# Designing a minibinder for a nematode LAMTOR2 homolog

Our target is a homolog of the Ragulator complex protein LAMTOR2, from Rhabditida. The site we will look at combines a largely hydrophobic helical face, an exposed strand edge and the loops around them.

Here is the target, possibly one domain of the protein: SIGTVMLRHRTLIEVLGQVNSAEVTGAMLFNREGVLLAYNGYGEGNAANVSAALISSIWEAFDKKGVAGGREDLKEVVIMCEDGVLGATKVANMLLALKATSAVQPGILRAKMHKLSEFLDEPLTQISKNI

And here is our 70-residue starting minibinder: SPEEEIEKEVKRLAKRFKEIREKPGNEYTSEEYEEILWALKDLRYAALETDDKILTIKAPRGVIVTLTFN

The predicted pose of the binder on its target:
């Protein structure tokens, strides 16, 4: 049967774009080393790569293997600046991040991350099993 | 802009992590060791002020990083 879901790159980019709104302006998906799989809402330049490198470095440093003393796995990172907000969470064996303006309500950002990660979890898990 | 601030912090964190990981086992310099300890103390202090599962880090230039654990 066709039990394996093929997540085409174009479809993944379109799915990432579904979170876009006045306040949530971009999304990206990347591995633990900061290598981008897909992104939407980032213009020309290197901004998506910079964000992915930052979040992956934070994840490496503060996930349980990076910080001793009985802490659980890292679940979520939120980075707040004067001009915007970047939120990140884990999905399958990868990381999902959304960027937003400073006008975003944190709860809405978290809800969008959660909803998108739930949608992507099964397809991305199946891809990792088939390699 | 947020991207510029993030870019600066990424370069700073990446440099620190690379230096730490490339050191032979137990040969951190005194300054680097104290920097790591200071950062860990700041994280622990923030956790004691908010919740066991939430840590807040005040990074340079007014950046706030909130970490949530399971």
């Amino acid at each position: 049967s066709i039990g394996t879901v093929m997540l085409r790159h174009r479809t993944l980019i379109e799915v990432l774009g579904q979170v876009n709104s006045a306040e949530v302006t971009g999304a990206m998906l990347f591995n633990r080393e900061g290598v981008l799989l897909a992104y939407n809402g980032y213009g020309e330049g290197n901004a998506a790569n910079v964000s992915a490198a930052l979040i992956s470095s934070i994840w490496e440093a503060f996930d349980k293997k990076g910080v001793a003393g009985g802490r659980e796995d890292l679940k979520e990172v939120v980075i707040m600046c004067e001009d915007g907000v970047l939120g990140a969470t884990k999905v399958a064996n990868m990381l999902l991040a959304l960027k937003a303006t400073s006008a975003v309500q944190p709860g809405i950002l978290r809800a969008k991350m959660h909803k998108l990660s739930e949608f992507l979890d099964e397809p991305l898990t199946q891809i990792s099993k088939n390699i | 802009s947020p991207e510029e601030e993030i870019e600066k912090e990424v370069k700073r964190l990446a440099k620190r992590f690379k230096e730490i990981r490339e050191k032979p086992g137990n040969e951190y310099t005194s300054e680097e060791y104290e920097e790591i300890l200071w950062a860990l103390k700041d994280l622990r202090y923030a956790a004691l002020e908010t919740d066991d599962k939430i840590l807040t880090i005040k990074a340079p230039r007014g950046v706030i990083v909130t970490l949530t654990f399971n």

Every structure and outcome here is a model's prediction, not an experimental result.

At the outset, the binder's second strand pairs with the target's backbone from Lys75 to Met80, while binder Leu43, Ile57 and Leu67 rest against target Phe62. Each candidate makes one swap in the parent sequence, meaning the best binder so far.

## 1. L55Q

Our predicted verdict on L55Q is an equivalent binder. Leu55, in the binder's first strand, only grazes target Arg71, and glutamine finds no lasting partner. There seems little to lose here, and we keep the parent.

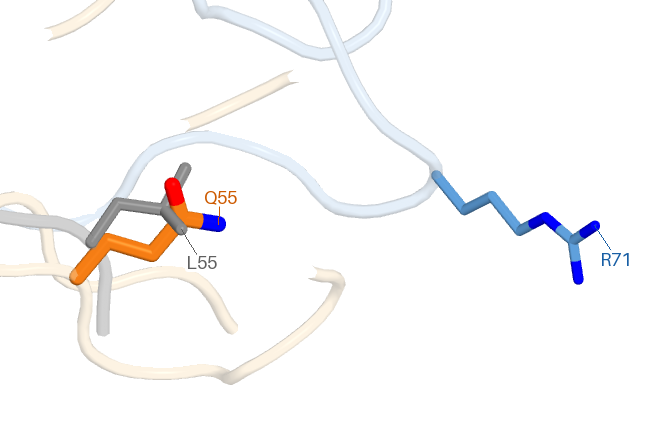
L55Q beside target Arg71, with the old side chain in gray, the new one in orange and target residues in blue. Dashes in these pictures mark polar contacts in a single prediction; the description keeps to bonds found in a majority of the models.

## 2. L67Y

The likely effect of L67Y is much weaker binding. Leu67, in the binder's second strand, nestles against target Phe62, Leu74 and Val77. With tyrosine, the model cannot place the binder confidently. A large ring with a polar tip probably suits this greasy patch poorly.

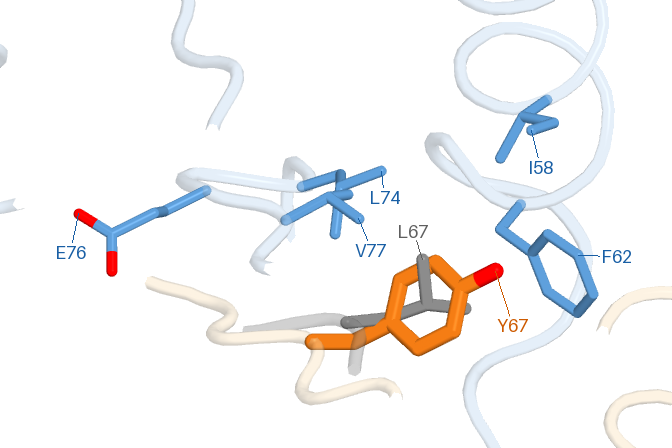
L67Y among target Ile58, Phe62, Leu74, Glu76 and Val77.

## 3. L67T

According to the prediction, L67T binds far worse than the parent. Again, no reliable binding arrangement emerges. Threonine is shorter than leucine and carries a hydroxyl, so it may both underfill the patch and bury a polar group.

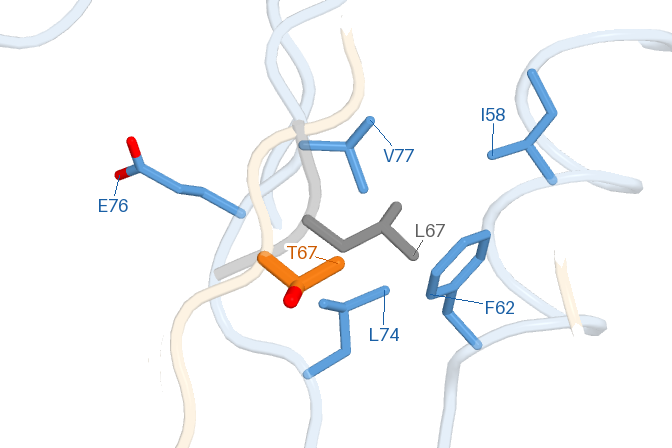
L67T with target Ile58, Phe62, Leu74, Glu76 and Val77.

## 4. F69W

With F69W applied, binding is presumably enhanced. Phe69, at the end of the binder's second strand, packs only against target Leu74. Tryptophan keeps that partner and adds target Phe62, Gly66, Val67, Glu72 and Asp73, plus a hydrogen bond to the Phe62 backbone. Its larger ring and its NH donor, which phenylalanine lacks, plausibly explain the gain.

The binder also repositions, bringing its Pro2 against target Ala68 and its Glu9 against target Ala61 and Phe62. We carry F69W forward as the new parent sequence.

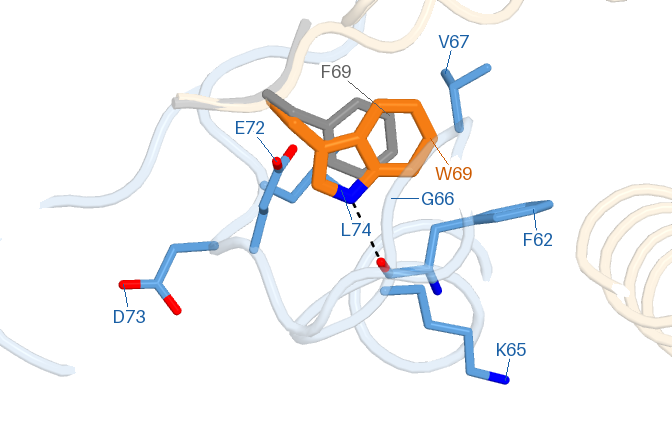
F69W surrounded by target Phe62, Lys65, Gly66, Val67, Glu72, Asp73 and Leu74.

## 5. T50S

Against this target, T50S makes for a worse binder in the model. Thr50, in a binder loop, leans on target Val67. Serine, one methyl group smaller, loses that contact, and the binder shifts, breaking the salt bridge from its Glu9 to target Lys65. Threonine's particular shape may help seat this loop.

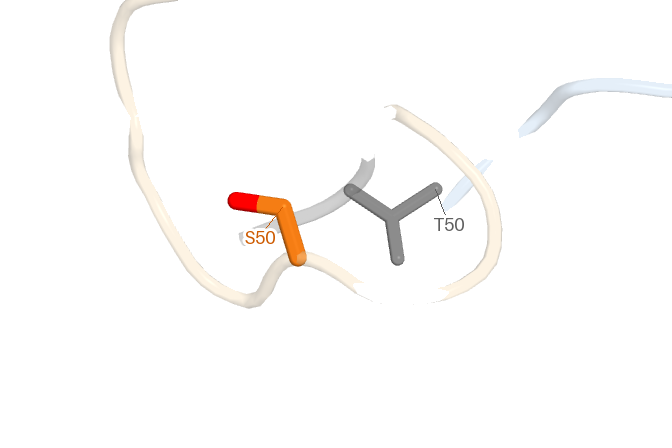
T50S, with the old binder superimposed on the new pose and no target residue near enough to draw.

## 6. N26V

Predicted binding by N26V trails that of the parent. Asn26, in the loop between the binder's helices, hydrogen-bonds to target Asn46 and touches target Val50. Valine cannot make that side-chain bond and merely brushes target Asn46. The binder moves, perhaps because the loop needs asparagine's shape as well as its polarity.

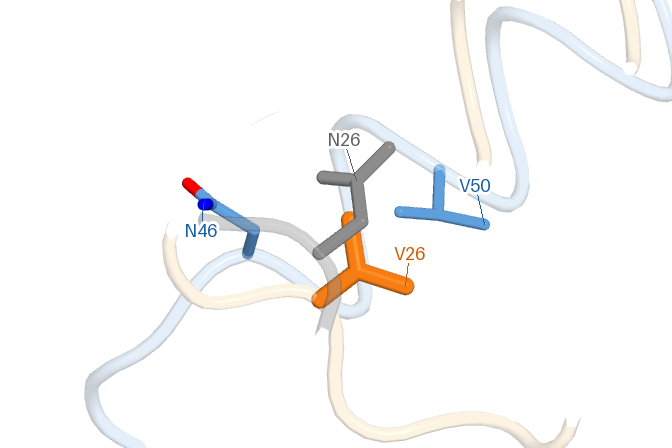
N26V next to target Asn46 and Val50.

## 7. L67F

For L67F, the computed verdict is an impaired binder. In this parent, binder Leu67 touches target Ile58, Phe62, Leu74 and Val77, and phenylalanine touches the same residues. The contacts alone don't explain the drop. Taken with tyrosine and threonine, though, it suggests that leucine's size and shape matter along with its hydrophobicity.

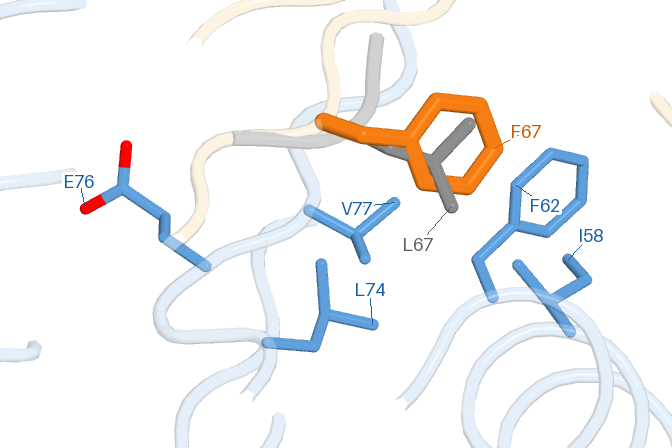
L67F amid target Ile58, Phe62, Leu74, Glu76 and Val77.

## 8. R12S

R12S is likely to weaken binding. Arg12, in the binder's first helix, scarcely reaches target Ala61, and serine has no stable contact. Farther off, binder Asn26 loses its hydrogen bond to target Asn46. Serine favors helices less than arginine does, so the cost may be indirect.

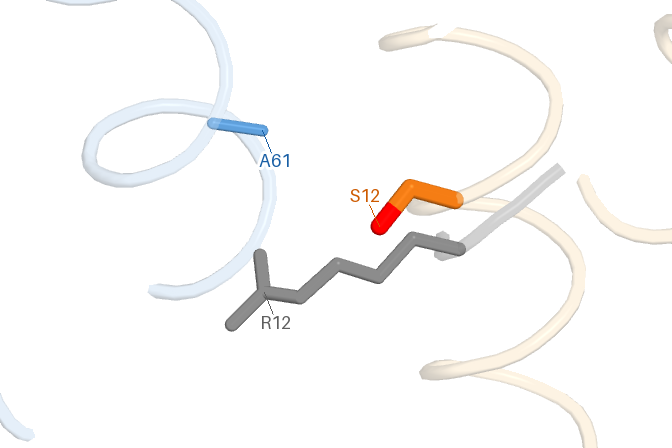
R12S near target Ala61.

## 9. L55Q

Tried on the Trp69 parent, L55Q is predicted to bind far worse. Binder Leu55 now packs against target Phe62, whereas glutamine only skims target Val67. The same swap made little difference when this leucine sat at the fringe. It has apparently since joined the hydrophobic interface, where an amide is a poor substitute.

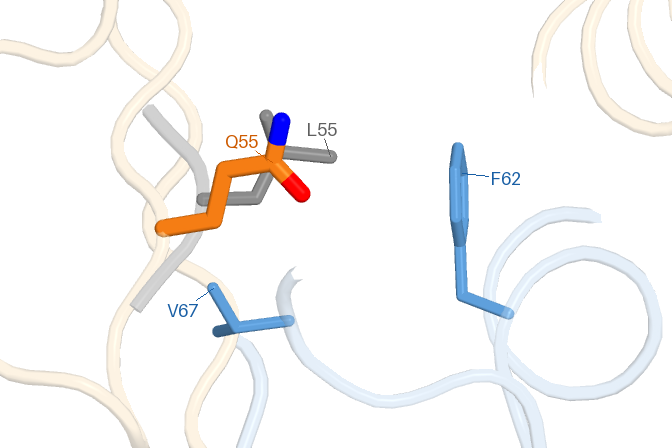
L55Q alongside target Phe62 and Val67.

## 10. N26K

With N26K in place, binding is presumably reduced. Lysine keeps neither the hydrogen bond to target Asn46 nor the contact with target Val50, and the binder shifts. A long, charged side chain seems no better a stand-in for asparagine than valine.

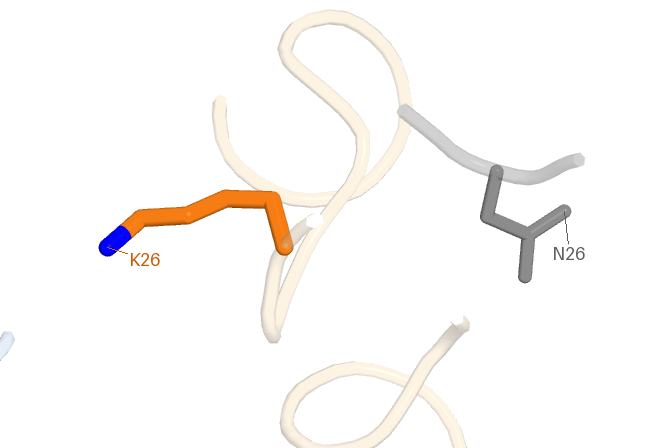
N26K, with the old binder overlaid on the new pose and no target residue close enough to show.

## 11. E9W

E9W makes for a poorer predicted binder. Glu9, in the binder's first helix, lies against target Ala61 and Phe62 and forms a salt bridge with target Lys65. Tryptophan holds none of these, and the binder repositions. Extra bulk probably cannot replace a well-placed charge.

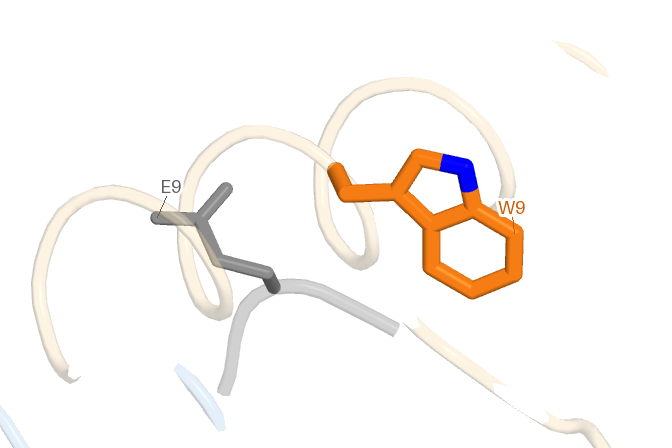
E9W, with the old binder laid over the new pose and no target residue within drawing range.

## 12. E32D

Modelled binding by E32D falls far behind the parent's. Glu32, in the binder's second helix, lightly touches target Cys81 and Lys99, and the shorter aspartate holds neither. Binder Glu9 also loses its salt bridge to target Lys65. The local change hardly explains so large a drop, though aspartate's lower helix propensity may contribute.

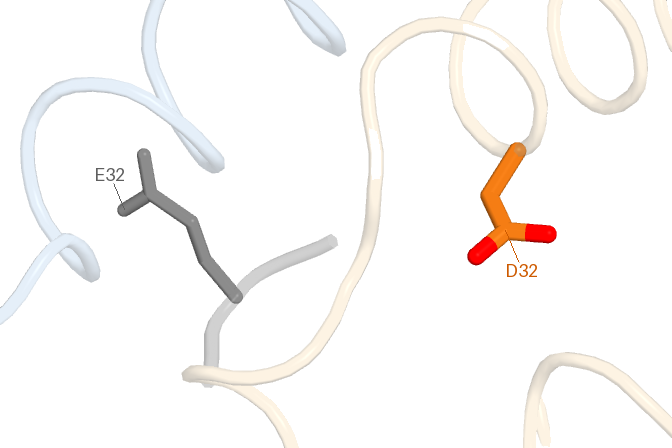
E32D, with the old binder superimposed on the new pose and no target residue near enough to draw.

## 13. Y33A

The predicted verdict on Y33A is an impaired binder. Tyr33, in the binder's second helix, hydrogen-bonds to target Tyr42 and Ser51 and packs against both, along with target Ala47 and Leu86. Alanine gives all that up, and the missing ring and hydroxyl are the likely cause.

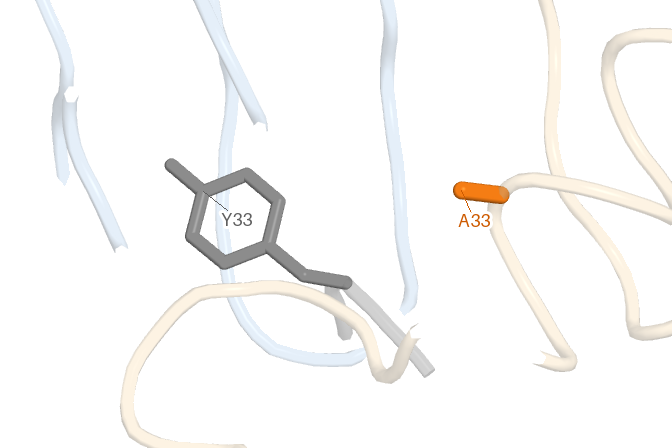
Y33A, with the old binder overlaid on the new pose and no target residue close enough to show.

## 14. V63T

The likely effect of V63T is a sharp weakening of binding. Val63, in the binder's second strand, makes only glancing contact with target Ile79, Met80 and Cys81. So does threonine, yet the binder shifts. These contacts leave the result unexplained, although a hydroxyl may sit badly in such nonpolar surroundings.

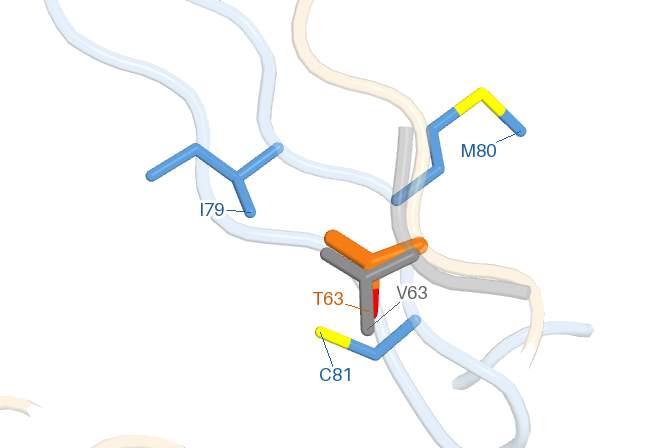
V63T beside target Ile79, Met80 and Cys81.

## 15. E35G

According to the prediction, E35G binds far better than the parent. Glu35, in the binder's second helix, puts a negative charge near target Glu82 and Asp83. Glycine makes no lasting contact, so the gain probably comes from relieving that repulsion.

Elsewhere, binder Lys23 now meets target Val50 and Ala53, and binder Glu27 meets target Ala47. Some contacts from the binder's first helix disappear, as does that of its Pro2, so those are apparently dispensable. We carry E35G forward alongside F69W.

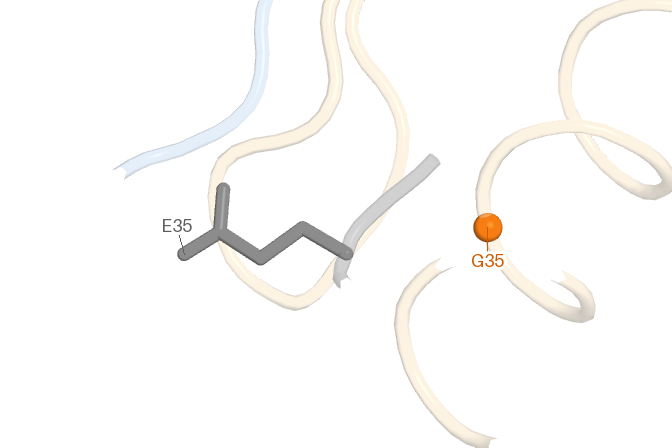
E35G, with the old binder laid over the new pose and no target residue within drawing range.

## 16. T50I

With T50I applied, binding is presumably much reduced. Binder Thr50 now makes a backbone-to-backbone hydrogen bond with target Ala68. Isoleucine packs against target Val67 instead, and the binder shifts, losing the new contacts of its Lys23 and Glu27. Since serine also fares worse, this loop may need both threonine's branching and its hydroxyl.

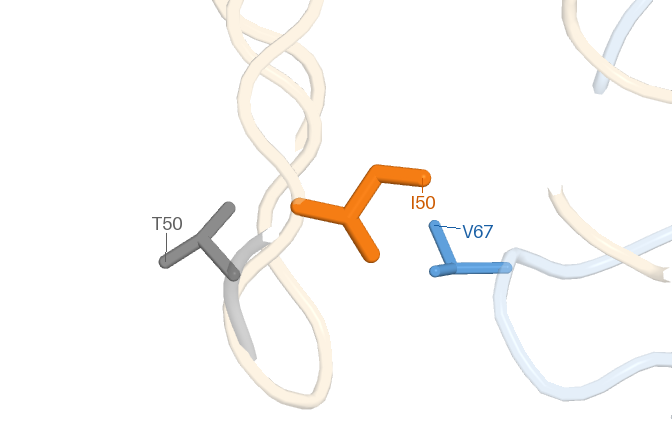
T50I next to target Val67.

## 17. N26Y

N26Y makes for a far worse binder in the model. In this parent, binder Asn26 only brushes target Val50. Tyrosine packs against it, but the binder moves, its Lys23 and Glu27 lose their packing, and its Arg12 approaches the like-charged target Lys65. Every replacement here moves the binder, which suggests that asparagine helps shape the loop.

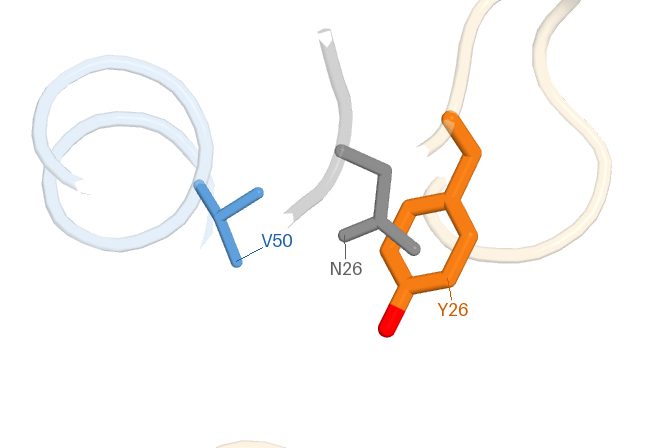
N26Y against target Val50.

## 18. L43D

Predicted binding by L43D lags far behind the parent's. Leu43, in the binder's second helix, just reaches target Phe62, while aspartate has no steady partner. Binder Lys23 and Glu27 again lose their packing. A charge in place of this leucine may disturb the binder's own core.

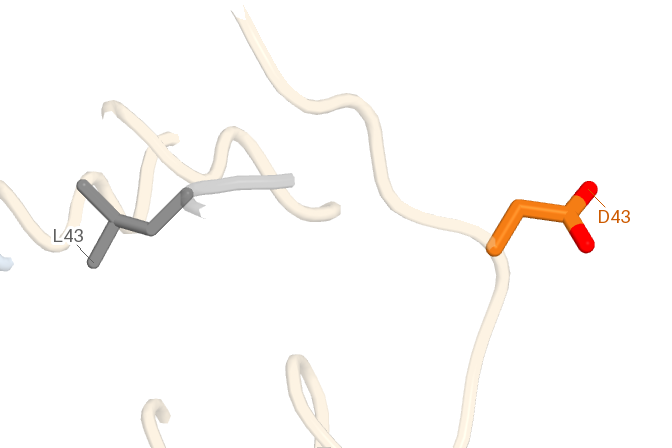
L43D, with the old binder superimposed on the new pose and no target residue near enough to draw.

## What this target wants

Our best design carries E35G and F69W. It is predicted to bind far better than the start, with a confidently modelled interface.

Here is its sequence: SPEEEIEKEVKRLAKRFKEIREKPGNEYTSEEYEGILWALKDLRYAALETDDKILTIKAPRGVIVTLTWN

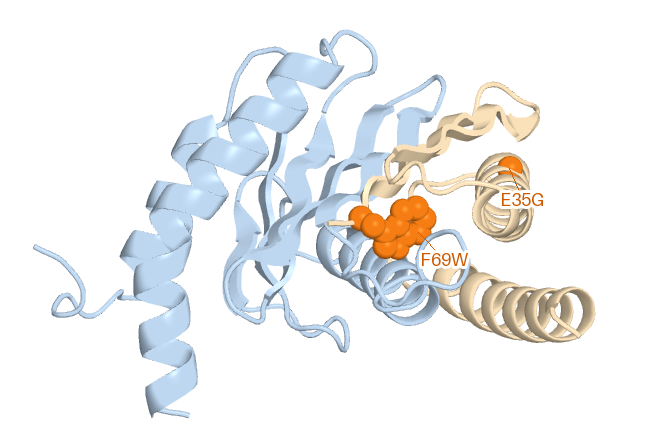
The whole final complex, with the target pale blue, the binder pale orange and the positions changed from the start as orange spheres.

The predictions favor a binder that pairs with the target's strand edge, using the backbones of its Ile64, Thr66, Thr68 and Asn70. Around target Phe62, they favor leucine at binder position 67 and tryptophan at 69, where the ring both packs and donates a hydrogen bond. Binder Leu13, Phe17, Ile20, Tyr28 and Leu40 supply nonpolar cover along the target's helix, and binder Glu9 and Glu27 form salt bridges with target Lys65 and Lys99.

They also favor keeping the binder's hydrophobic Leu43, Leu55 and Val63, its loop residues Asn26 and Thr50, and its helical Arg12, Glu32 and Tyr33, although several of these touch the target only lightly.

What they disfavor is a negative charge at binder position 35, near target Glu82 and Asp83, where glycine is the only alternative tried. They likewise disfavor polar replacements at the hydrophobic positions, and bulkier side chains that gain a local contact while displacing the rest of the binder.